Substitutions in a nanobody against a Franconibacter DUF7480 protein

The starting design is a nanobody (VHH) of 121 residues, modelled against the strands and neighbouring loops of a DUF7480 domain-containing protein from Franconibacter. All structures and binding outcomes here come from computer prediction, and none has been measured.

Target sequence: MKGEKVCFFVANPKNYQPVFIAINPRETPMKERFFFSDKALLKVTDGQLCVPPSFYKFENGRQYIADYVLSPNGLDGGDKFTNRSVTVGFEIANGRAYFIKLNNDEY

Starting nanobody: QVQLVESGGGLVQAGDSLRLSCAASGLTSSILAMGWFRQAPGREREFVASIKWSGRTLYGTDSVKGRFAISRDNAKNTMYLQMNSLKPEDTAVYYCAAASSSGYAYYYSYWGQGTQVTVSS

Here is the predicted structure of the unmutated complex.
């Protein structure tokens, strides 16, 4: 990783794509959180959901929470109602992202 | 057997409020989140809001945030979606869903039948 892109592993990715993404500093109050909800500006590719610096500028030494909701959209016609919601914490240090375990009330 | 039954949908005018209910039965200890999704004709299903057993809530869009409020009454095993200041753009079938957790993911495997909300101008 070049240290400018943060990628999340998506287990069993199939044709799942994000329908909602929120990325915020860890201590952002719930009512102040910023959302990228309307379109899949990001895509799951090769089992990863990657956030380039053109989408979000991460700061070294800072902790973040990403929330995303995936849908098996498109070619499957929508006869399935199996959405996934993921919450993941990470810290940016020396241009790299490191997974962190969040408190139970942050999931 | 997990069952989710929605109610409270209907036809209303722009600016009105509605409160959707989702009565849940058969919930297991593995069901740690519930949520609302909606789908309008010709559009992909949209995430509206979720509430986890911890009480943590998440709202899907800015247009929903501030107008809609999700809540849960644990005594009644019922989740609510209070929808205020309704707009024609809110017209959709609204689905209640429940999710079990695996790792850091919540898998919405249980769904209600959907309730129609129609907002006329």
């Amino acid at each position: 990783m070049k240290g400018e892109k943060v990628c999340f592993f998506v287990a069993n990715p199939k044709n799942y794509q994000p329908v909602f993404i929120a990325i915020n500093p860890r201590e952002t109050p719930m009512k102040e959180r910023f959302f990228f909800s309307d379109k899949a500006l990001l895509k799951v590719t090769d089992g990863q959901l990657c956030v380039p610096p053109s989408f979000y500028k991460f700061e070294n030494g800072r902790q973040y929470i990403a929330d995303y909701v995936l849908s098996p959209n498109g070619l499957d016609g929508g006869d399935k109602f199996t959405n996934r919601s993921v919450t993941v914490g990470f810290e940016i240090a020396n241009g790299r992202a490191y997974f962190i375990k969040l408190n139970n009330d942050e999931y | 057997q997990v069952q989710l039954v929605e109610s409270g949908g209907g036809l209303v005018q722009a600016g009105d409020s509605l409160r959707l209910s989702c009565a849940a039965s058969g919930l297991t200890s593995s069901i740690l989140a519930m949520g609302w999704f909606r789908q309008a004709p010709g559009r992909e299903r949209e995430f509206v809001a979720s509430i986890k057993w911890s009480g943590r809530t998440l709202y899907g869009t800015d247009s929903v945030k501030g107008r809609f409020a999700i809540s849960r009454d644990n005594a009644k095993n019922t989740m609510y979606l209070q929808m205020n200041s309704l707009k024609p753009e809110d017209t959709a079938v609204y689905y209640c869903a429940a999710a079990s957790s695996s790792g850091y993911a919540y898998y919405y495997s249980y769904w209600g039948q959907g309730t129609q909300v129609t907002v006329s101008s």

Residues are numbered sequentially along each chain, not by an antibody scheme. The binder's CDR3 runs beside the target like an extra strand, with Tyr104, Tyr106 and Tyr108 pairing backbone to backbone with target Thr87, Ser85 and Asn83, respectively. In CDR2, Lys52 hydrogen bonds to target Thr87, Arg56 forms a salt bridge with target Asp67, and Leu58 rests against target Phe20 and Asp67. From the framework, Phe47 covers target Phe20 and Val69, while Phe37 and Trp111 meet target Asn83.

What does T57L+Y104G do to the starting design? It brings a predicted gain and becomes the current lead. In CDR2, Thr57 only grazed target Met30, whereas leucine settles against that nonpolar side chain. In CDR3, Gly104 keeps the backbone bond to target Thr87 but gives up the ring's contact with target Tyr107, which binder Tyr106 now touches. Binder Arg56 leaves target Met30, and binder Gly60 loses its hydrogen bond to target Ser37. A better hydrophobic match at Met30 may help, though either substitution could be responsible.

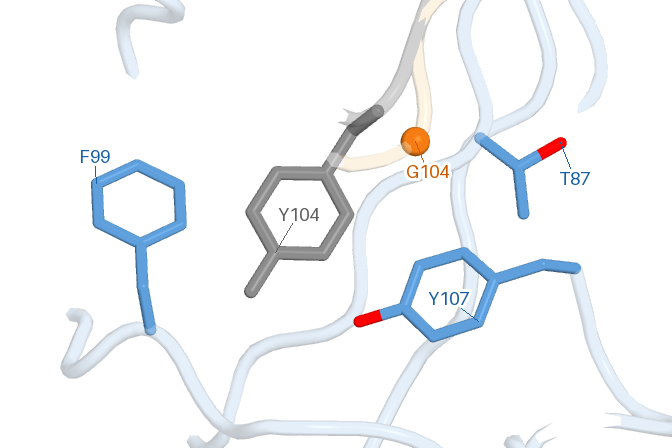
Y104G beside target Thr87, Phe99 and Tyr107, with the old side chain gray, the new one orange and target residues blue, as in every close-up. Only one of the repeated predictions is pictured each time, with dashes for its possible hydrogen bonds; the text goes by what most predictions agree on, which may be fewer bonds.

What if the CDR2 arginine moves one place along, through R56V+L57R? The result is a large predicted loss. Arg56 had paired with target Asp67 and hydrogen bonded to the backbone of target Glu106, despite the like charge of target Arg33 nearby. A valine side chain can do neither, and Arg57 puts a charge where leucine met target Met30. The variant cannot be placed reliably, so these explanations are inferred from the old contacts.

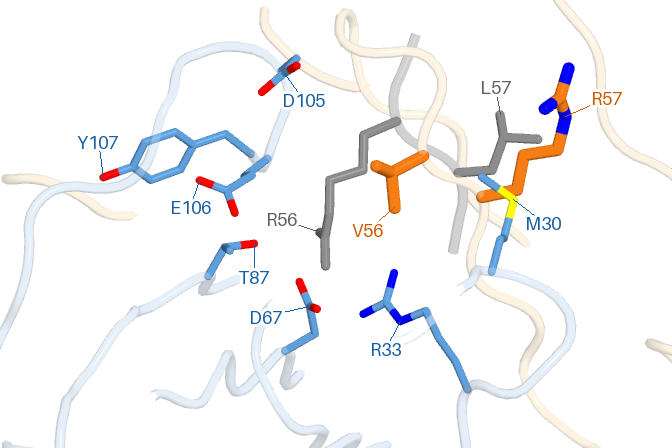
R56V+L57R among target residues including Met30, Arg33, Asp67 and Glu106.

How does R56T+Y108T fare? It comes out far behind in the prediction, with no dependable binding position. Threonine is polar, but too short and uncharged to replace the salt bridge from Arg56 to target Asp67. At binder position 108 it removes the ring that lay against target Asn83. Either loss could matter.

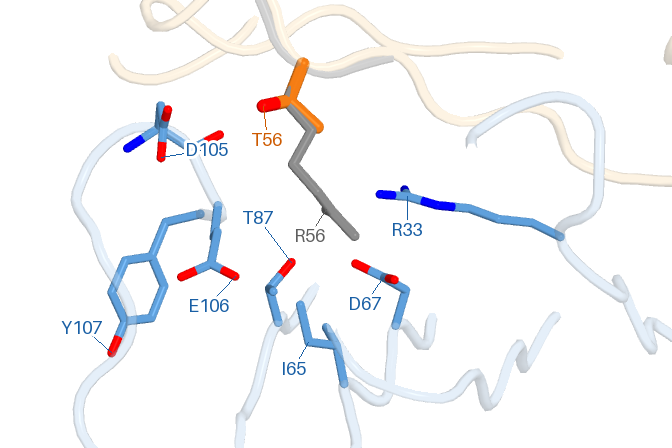
R56T laid onto the earlier design's pose, near target Arg33, Asp67 and Glu106.

And R56Q+A105F? This design is expected to be a much weaker binder, and its placement is uncertain. Glutamine retains some of arginine's length and hydrogen bonding, but has no charge for target Asp67. Phe105 adds bulk where the binder's alanine brushed target Ser85 and Val86. The repeated losses suggest that Arg56 matters, although each replacement has come with another substitution.

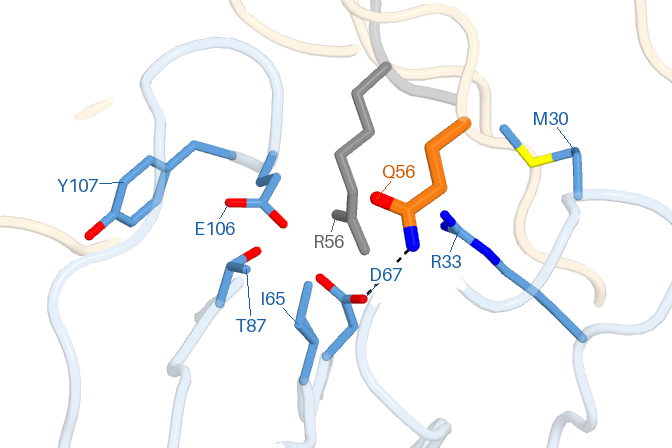
R56Q with target Arg33, Ile65, Asp67 and Glu106 among its neighbours.

What comes of W53S+Y59I, both in CDR2? The predicted effect is positive, and both substitutions join the current lead. Neither tryptophan nor serine at position 53 has a lasting contact with the target. Ile59, like the tyrosine before it, only skims target Phe20 and Phe35, and binder Tyr106 loses its contact with target Tyr107. The contacts do not explain this gain.

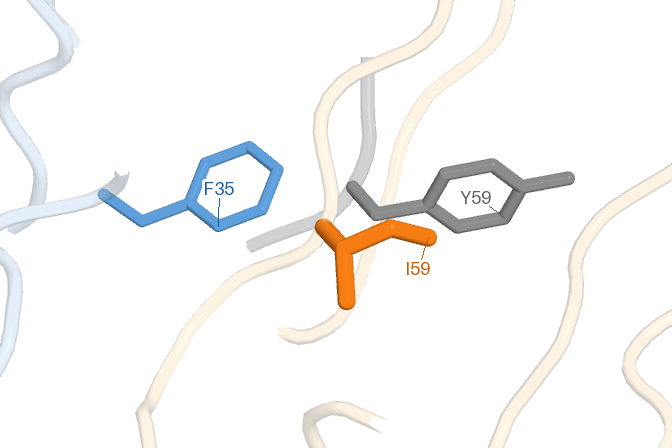
Y59I next to target Phe35.

Where does L32G+S54K leave the design? It is about level in the prediction and is not kept. Position 32 in CDR1 has no steady target partner either way. Ser54 had touched target Asp105 and hydrogen bonded to the backbone of target Tyr107, while the longer lysine lies against target Asn104 and Tyr107. Binder Arg45 and Arg56 gain hydrogen bonds to the target backbone at Lys80 and Tyr107, and binder Ile59 reaches target Met30. These exchanges may roughly cancel.

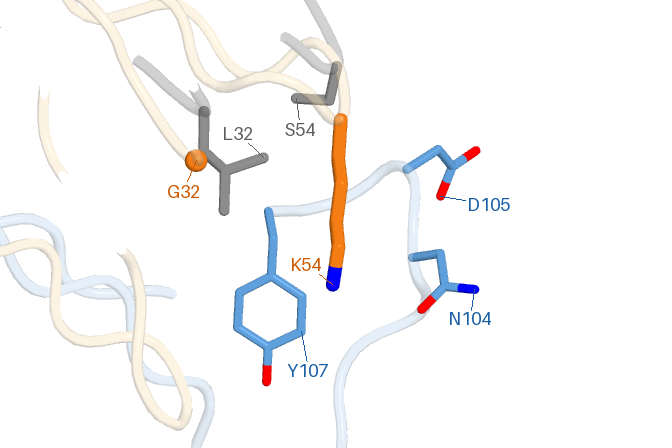
L32G+S54K, shown with target Asn104, Asp105 and Tyr107.

What about shifting a lysine within CDR2, with K52A+S54K? Predicted binding is essentially unchanged, and the current lead stays. Ala52 lacks lysine's hydrogen bond to target Thr87 and hardly reaches target Tyr107. Lys54 exchanges serine's contacts for one with target Asn104. Lys52 therefore seems dispensable here, at least with another lysine nearby.

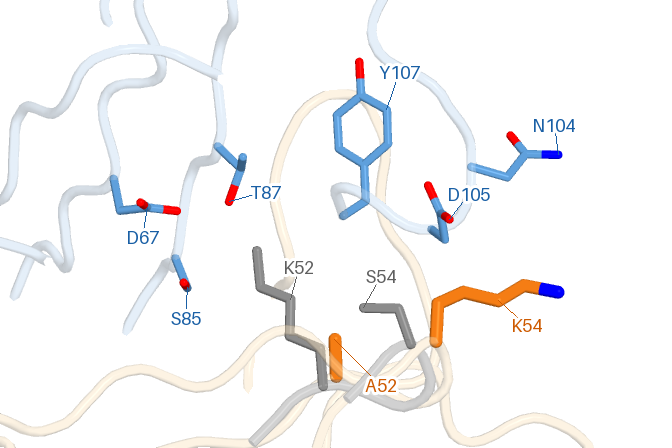
K52A+S54K near target residues including Thr87, Asn104, Asp105 and Tyr107.

How does K52A+Y107Q compare with the current lead? There is no clear predicted gain or loss, so the pair is set aside. Alanine again gives up the bond to target Thr87. In CDR3, the binder's Tyr107 had leaned on target Arg84, a common pairing of an aromatic ring with arginine, while Gln107 makes only glancing contact with target Asn83. The contacts do not show why these losses cost so little.

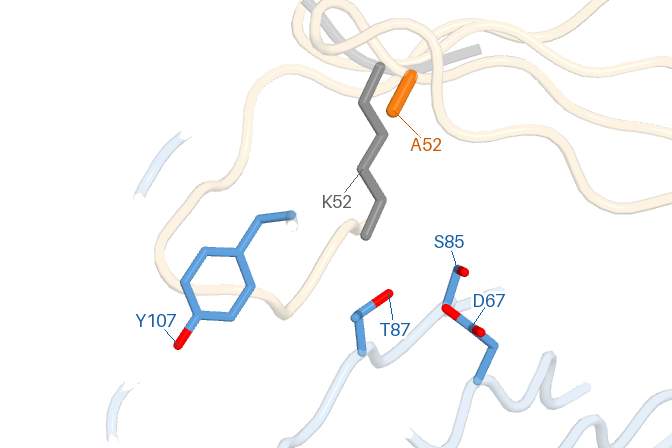
K52A facing target Asp67, Ser85, Thr87 and Tyr107.

What happens when adjacent CDR3 tyrosines are replaced, in Y107Q+Y108V? The predicted effect is strongly negative, and no trustworthy arrangement of the complex emerges. The rings had covered target Arg84 and Asn83. Since Y107Q was tolerated in the previous design, suspicion falls on Val108 or on losing both rings together. A short, branched side chain may cover Asn83 poorly.

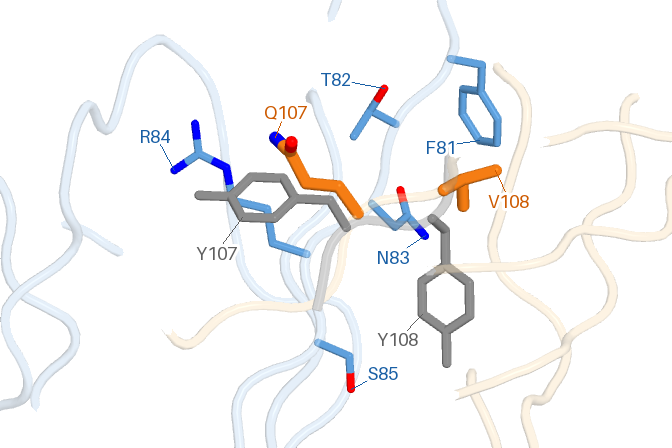
Y107Q+Y108V alongside the target stretch from Phe81 to Ser85.

What does Y107D+Y108W do at the same positions? It comes out behind in the prediction. Trp108 keeps the backbone pairing and side-chain contact with target Asn83, reaches target Arg84, and adds hydrogen bonds to target Thr82 and Ser85. Asp107, though opposite in charge to Arg84, scarcely meets it. Elsewhere, binder Arg56 gains contact with target Glu106, and binder Ser54 loses its bond to the target Tyr107 backbone. Tryptophan's added contacts apparently do not cover the cost of the pair.

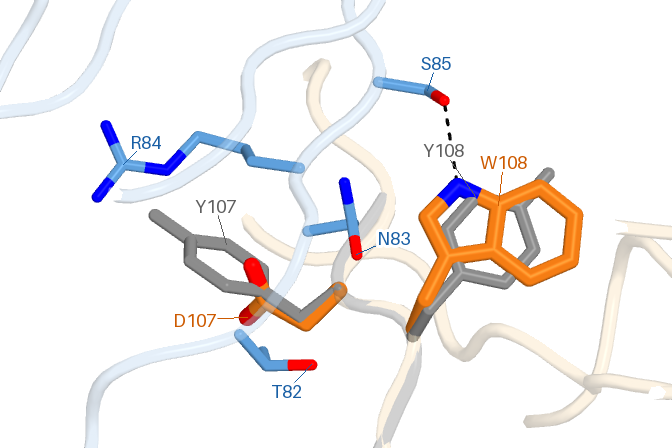
Y107D+Y108W with target Thr82, Asn83, Arg84 and Ser85.

What is the effect of L32G+Y107Q? The design is expected to be a stronger binder and takes over as the current lead. Gly32, like the leucine, makes no persistent target contact. Gln107 trades the ring's contact with target Arg84 for a hydrogen bond to the backbone of target Thr82, a role that suits its amide. Binder Lys52 also gains a salt bridge with target Asp67. Each substitution appeared earlier in a pair that changed little, so the benefit seems to depend on context, perhaps on keeping Lys52.

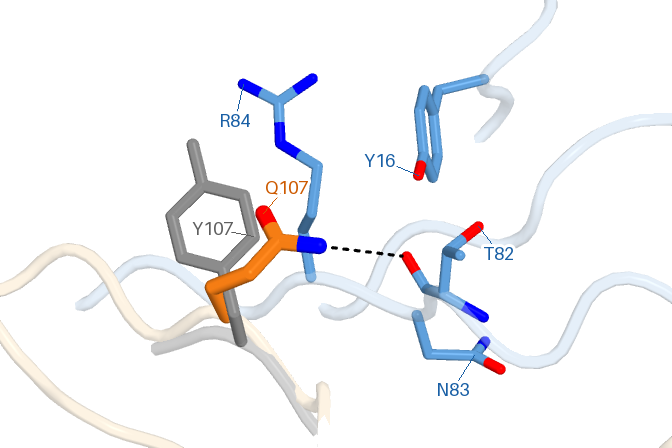
Y107Q near target Tyr16, Thr82, Asn83 and Arg84.

How does the current lead respond to I59W+Q107Y? It takes a large predicted loss. Trp59 presses against target Phe35, which isoleucine only skimmed. The binder's restored Tyr107 returns to target Arg84 and gives up the bond to target Thr82, while Arg56 gains a bond to the target Glu106 backbone. Earlier leads carried this tyrosine, so the bulky tryptophan may share the blame, but the contacts do not account for the size of the drop.

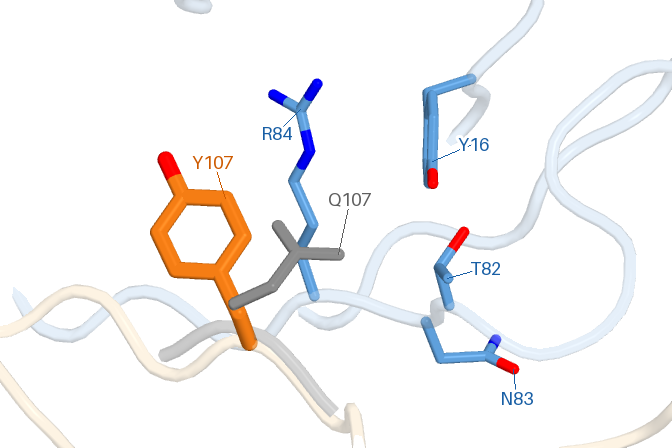
Q107Y, drawn with target Tyr16, Thr82, Asn83 and Arg84.

What follows from L57M+A105R? The predicted effect is neutral, and neither is carried forward. By now binder Leu57 only brushes target Met30 and Phe35, and the flexible methionine makes fuller contact with Met30. Ala105 lay at the fringe of target Ser85, and arginine remains at the fringe of target Phe9, Ser85 and Val86. Both positions appear to allow some variety.

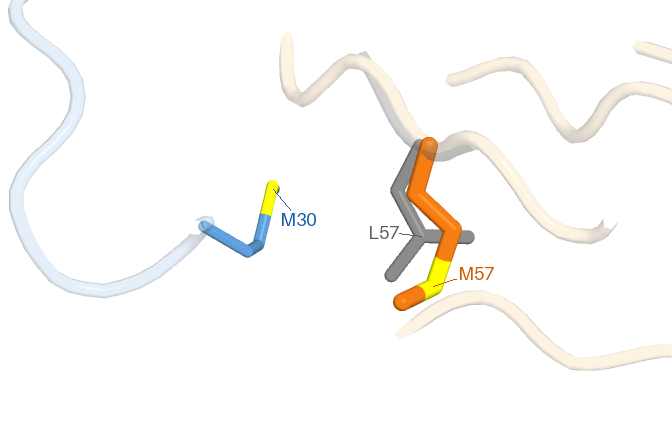
L57M beside target Met30.

How about R56Y+L58R in CDR2? This design falls far behind in the prediction and has no reliable position on the target. In the current lead, Arg56 lies against target Ile65 and Tyr107 while bridging to Asp67, and Leu58 covers target Phe20 and Asp67. Tyrosine removes the charge from the first site, and arginine brings one to a partly hydrophobic patch at the second. A nearby positive charge seems to be no substitute for the original arrangement.

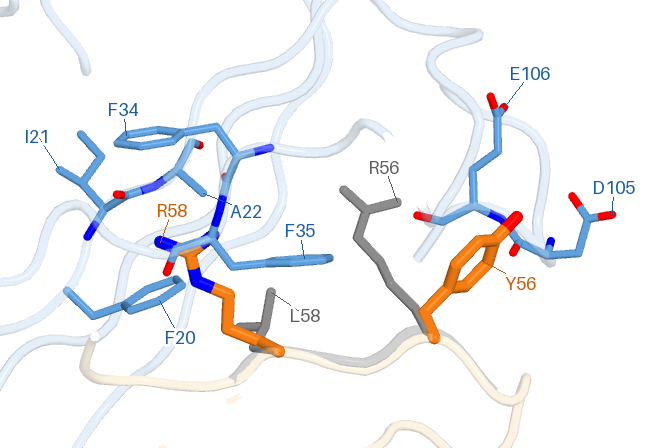
R56Y+L58R laid onto the earlier design's pose, with target residues including Phe20, Phe35 and Glu106.

What does K52R+Y106M yield? It is expected to be a weaker binder. Arg52 keeps lysine's contacts with target Thr87 and Tyr107 and adds a hydrogen bond to target Ser85, but lacks the salt bridge with target Asp67. Met106 preserves the backbone pairing with Ser85 without covering it as tyrosine did. Either loss may outweigh the additions, which include a bond from binder Arg56 to the target Glu106 backbone.

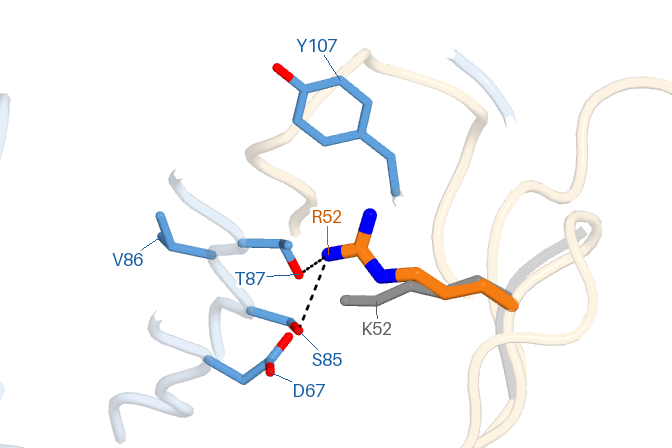
K52R amid target Asp67, Ser85, Val86, Thr87 and Tyr107.

Where does A105S+Y108W land? It gives a predicted loss. Ser105, much like alanine, only grazes the target around Ser85. Trp108 retains tyrosine's contacts with target Asn83, and again adds contact with target Arg84 and a hydrogen bond to Ser85. Both designs containing Trp108 have fallen behind, hinting that tyrosine fits better, though the contacts offer no reason.

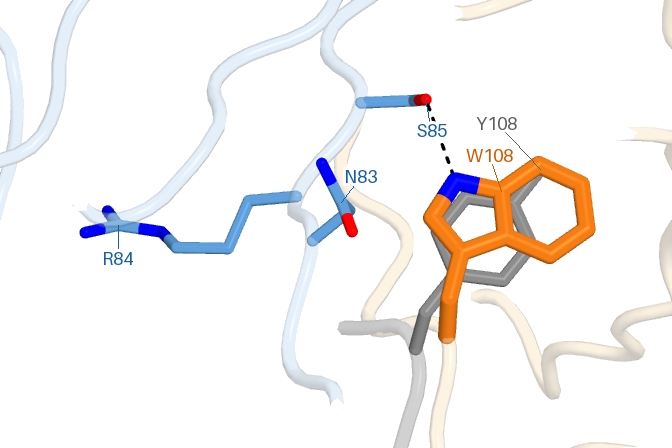
Y108W against target Asn83, Arg84 and Ser85.

What do two leucines in CDR3, G103L+Y106L, produce? The predicted effect is negative, and the current lead stands. Leu103 rests on target Tyr107, which glycine hardly reached. Leu106 keeps the backbone bond to target Ser85 but loses the ring's contact with it. Binder Arg56 gains a bond to the target Glu106 backbone, while Lys52 loses its salt bridge with target Asp67. The resemblance to K52R+Y106M suggests that Tyr106, that bridge, or both are useful.

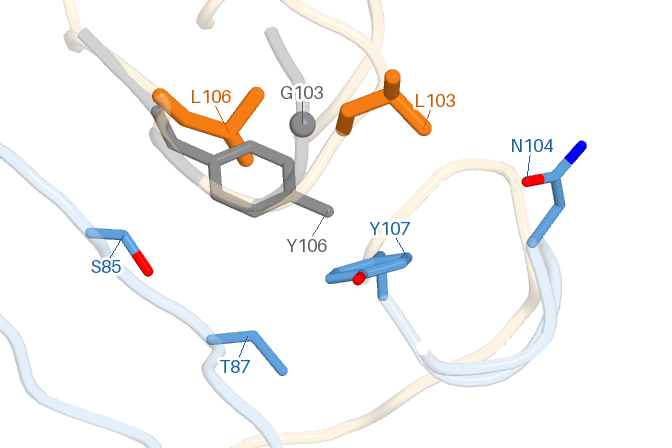
G103L+Y106L with target Ser85, Thr87, Asn104 and Tyr107.

The best design overall carries L32G+W53S+T57L+Y59I+Y104G+Y107Q. It comes out far ahead of the starting design in the prediction, and its interface is modelled with confidence.

Final nanobody: QVQLVESGGGLVQAGDSLRLSCAASGLTSSIGAMGWFRQAPGREREFVASIKSSGRLLIGTDSVKGRFAISRDNAKNTMYLQMNSLKPEDTAVYYCAAASSSGGAYQYSYWGQGTQVTVSS

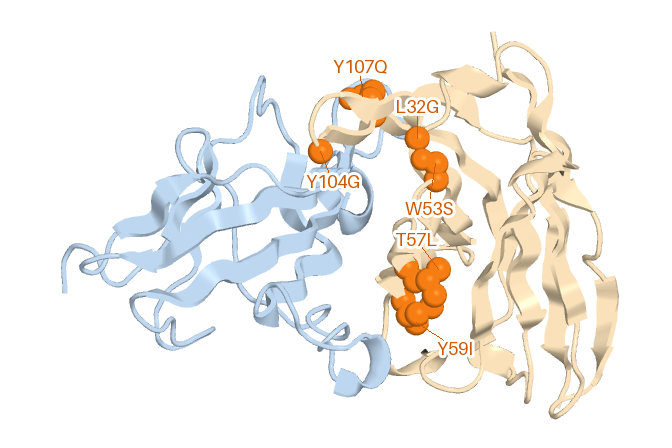
The whole final complex, with the target pale blue, the binder pale orange and side chains that differ from the start as orange spheres.

Against this target, the predictions favor a CDR3 that pairs its backbone with target Thr87, Ser85 and Asn83 through binder positions 104, 106 and 108. Glycine suffices at 104, tyrosine is preferred at 106 and 108, and glutamine at 107 can reach the target Thr82 backbone. In CDR2 they favor Arg56 at target Asp67, with hydrophobic Leu58 over target Phe20. Lys52 joins in at Asp67, although earlier designs tolerated alanine there. The framework was never varied, but supplies aromatic cover: Phe37 and Phe47 around target Val69, and Tyr95 and Trp111 at target Phe81.

The predictions most consistently disfavor designs that replace Arg56, even with another arginine close by. They also disfavor those with threonine, valine or tryptophan at binder position 108, methionine or leucine at 106, or tryptophan at 59. Because every substitution came in a pair, these preferences remain inferences, and added contacts alone are a poor guide to predicted binding.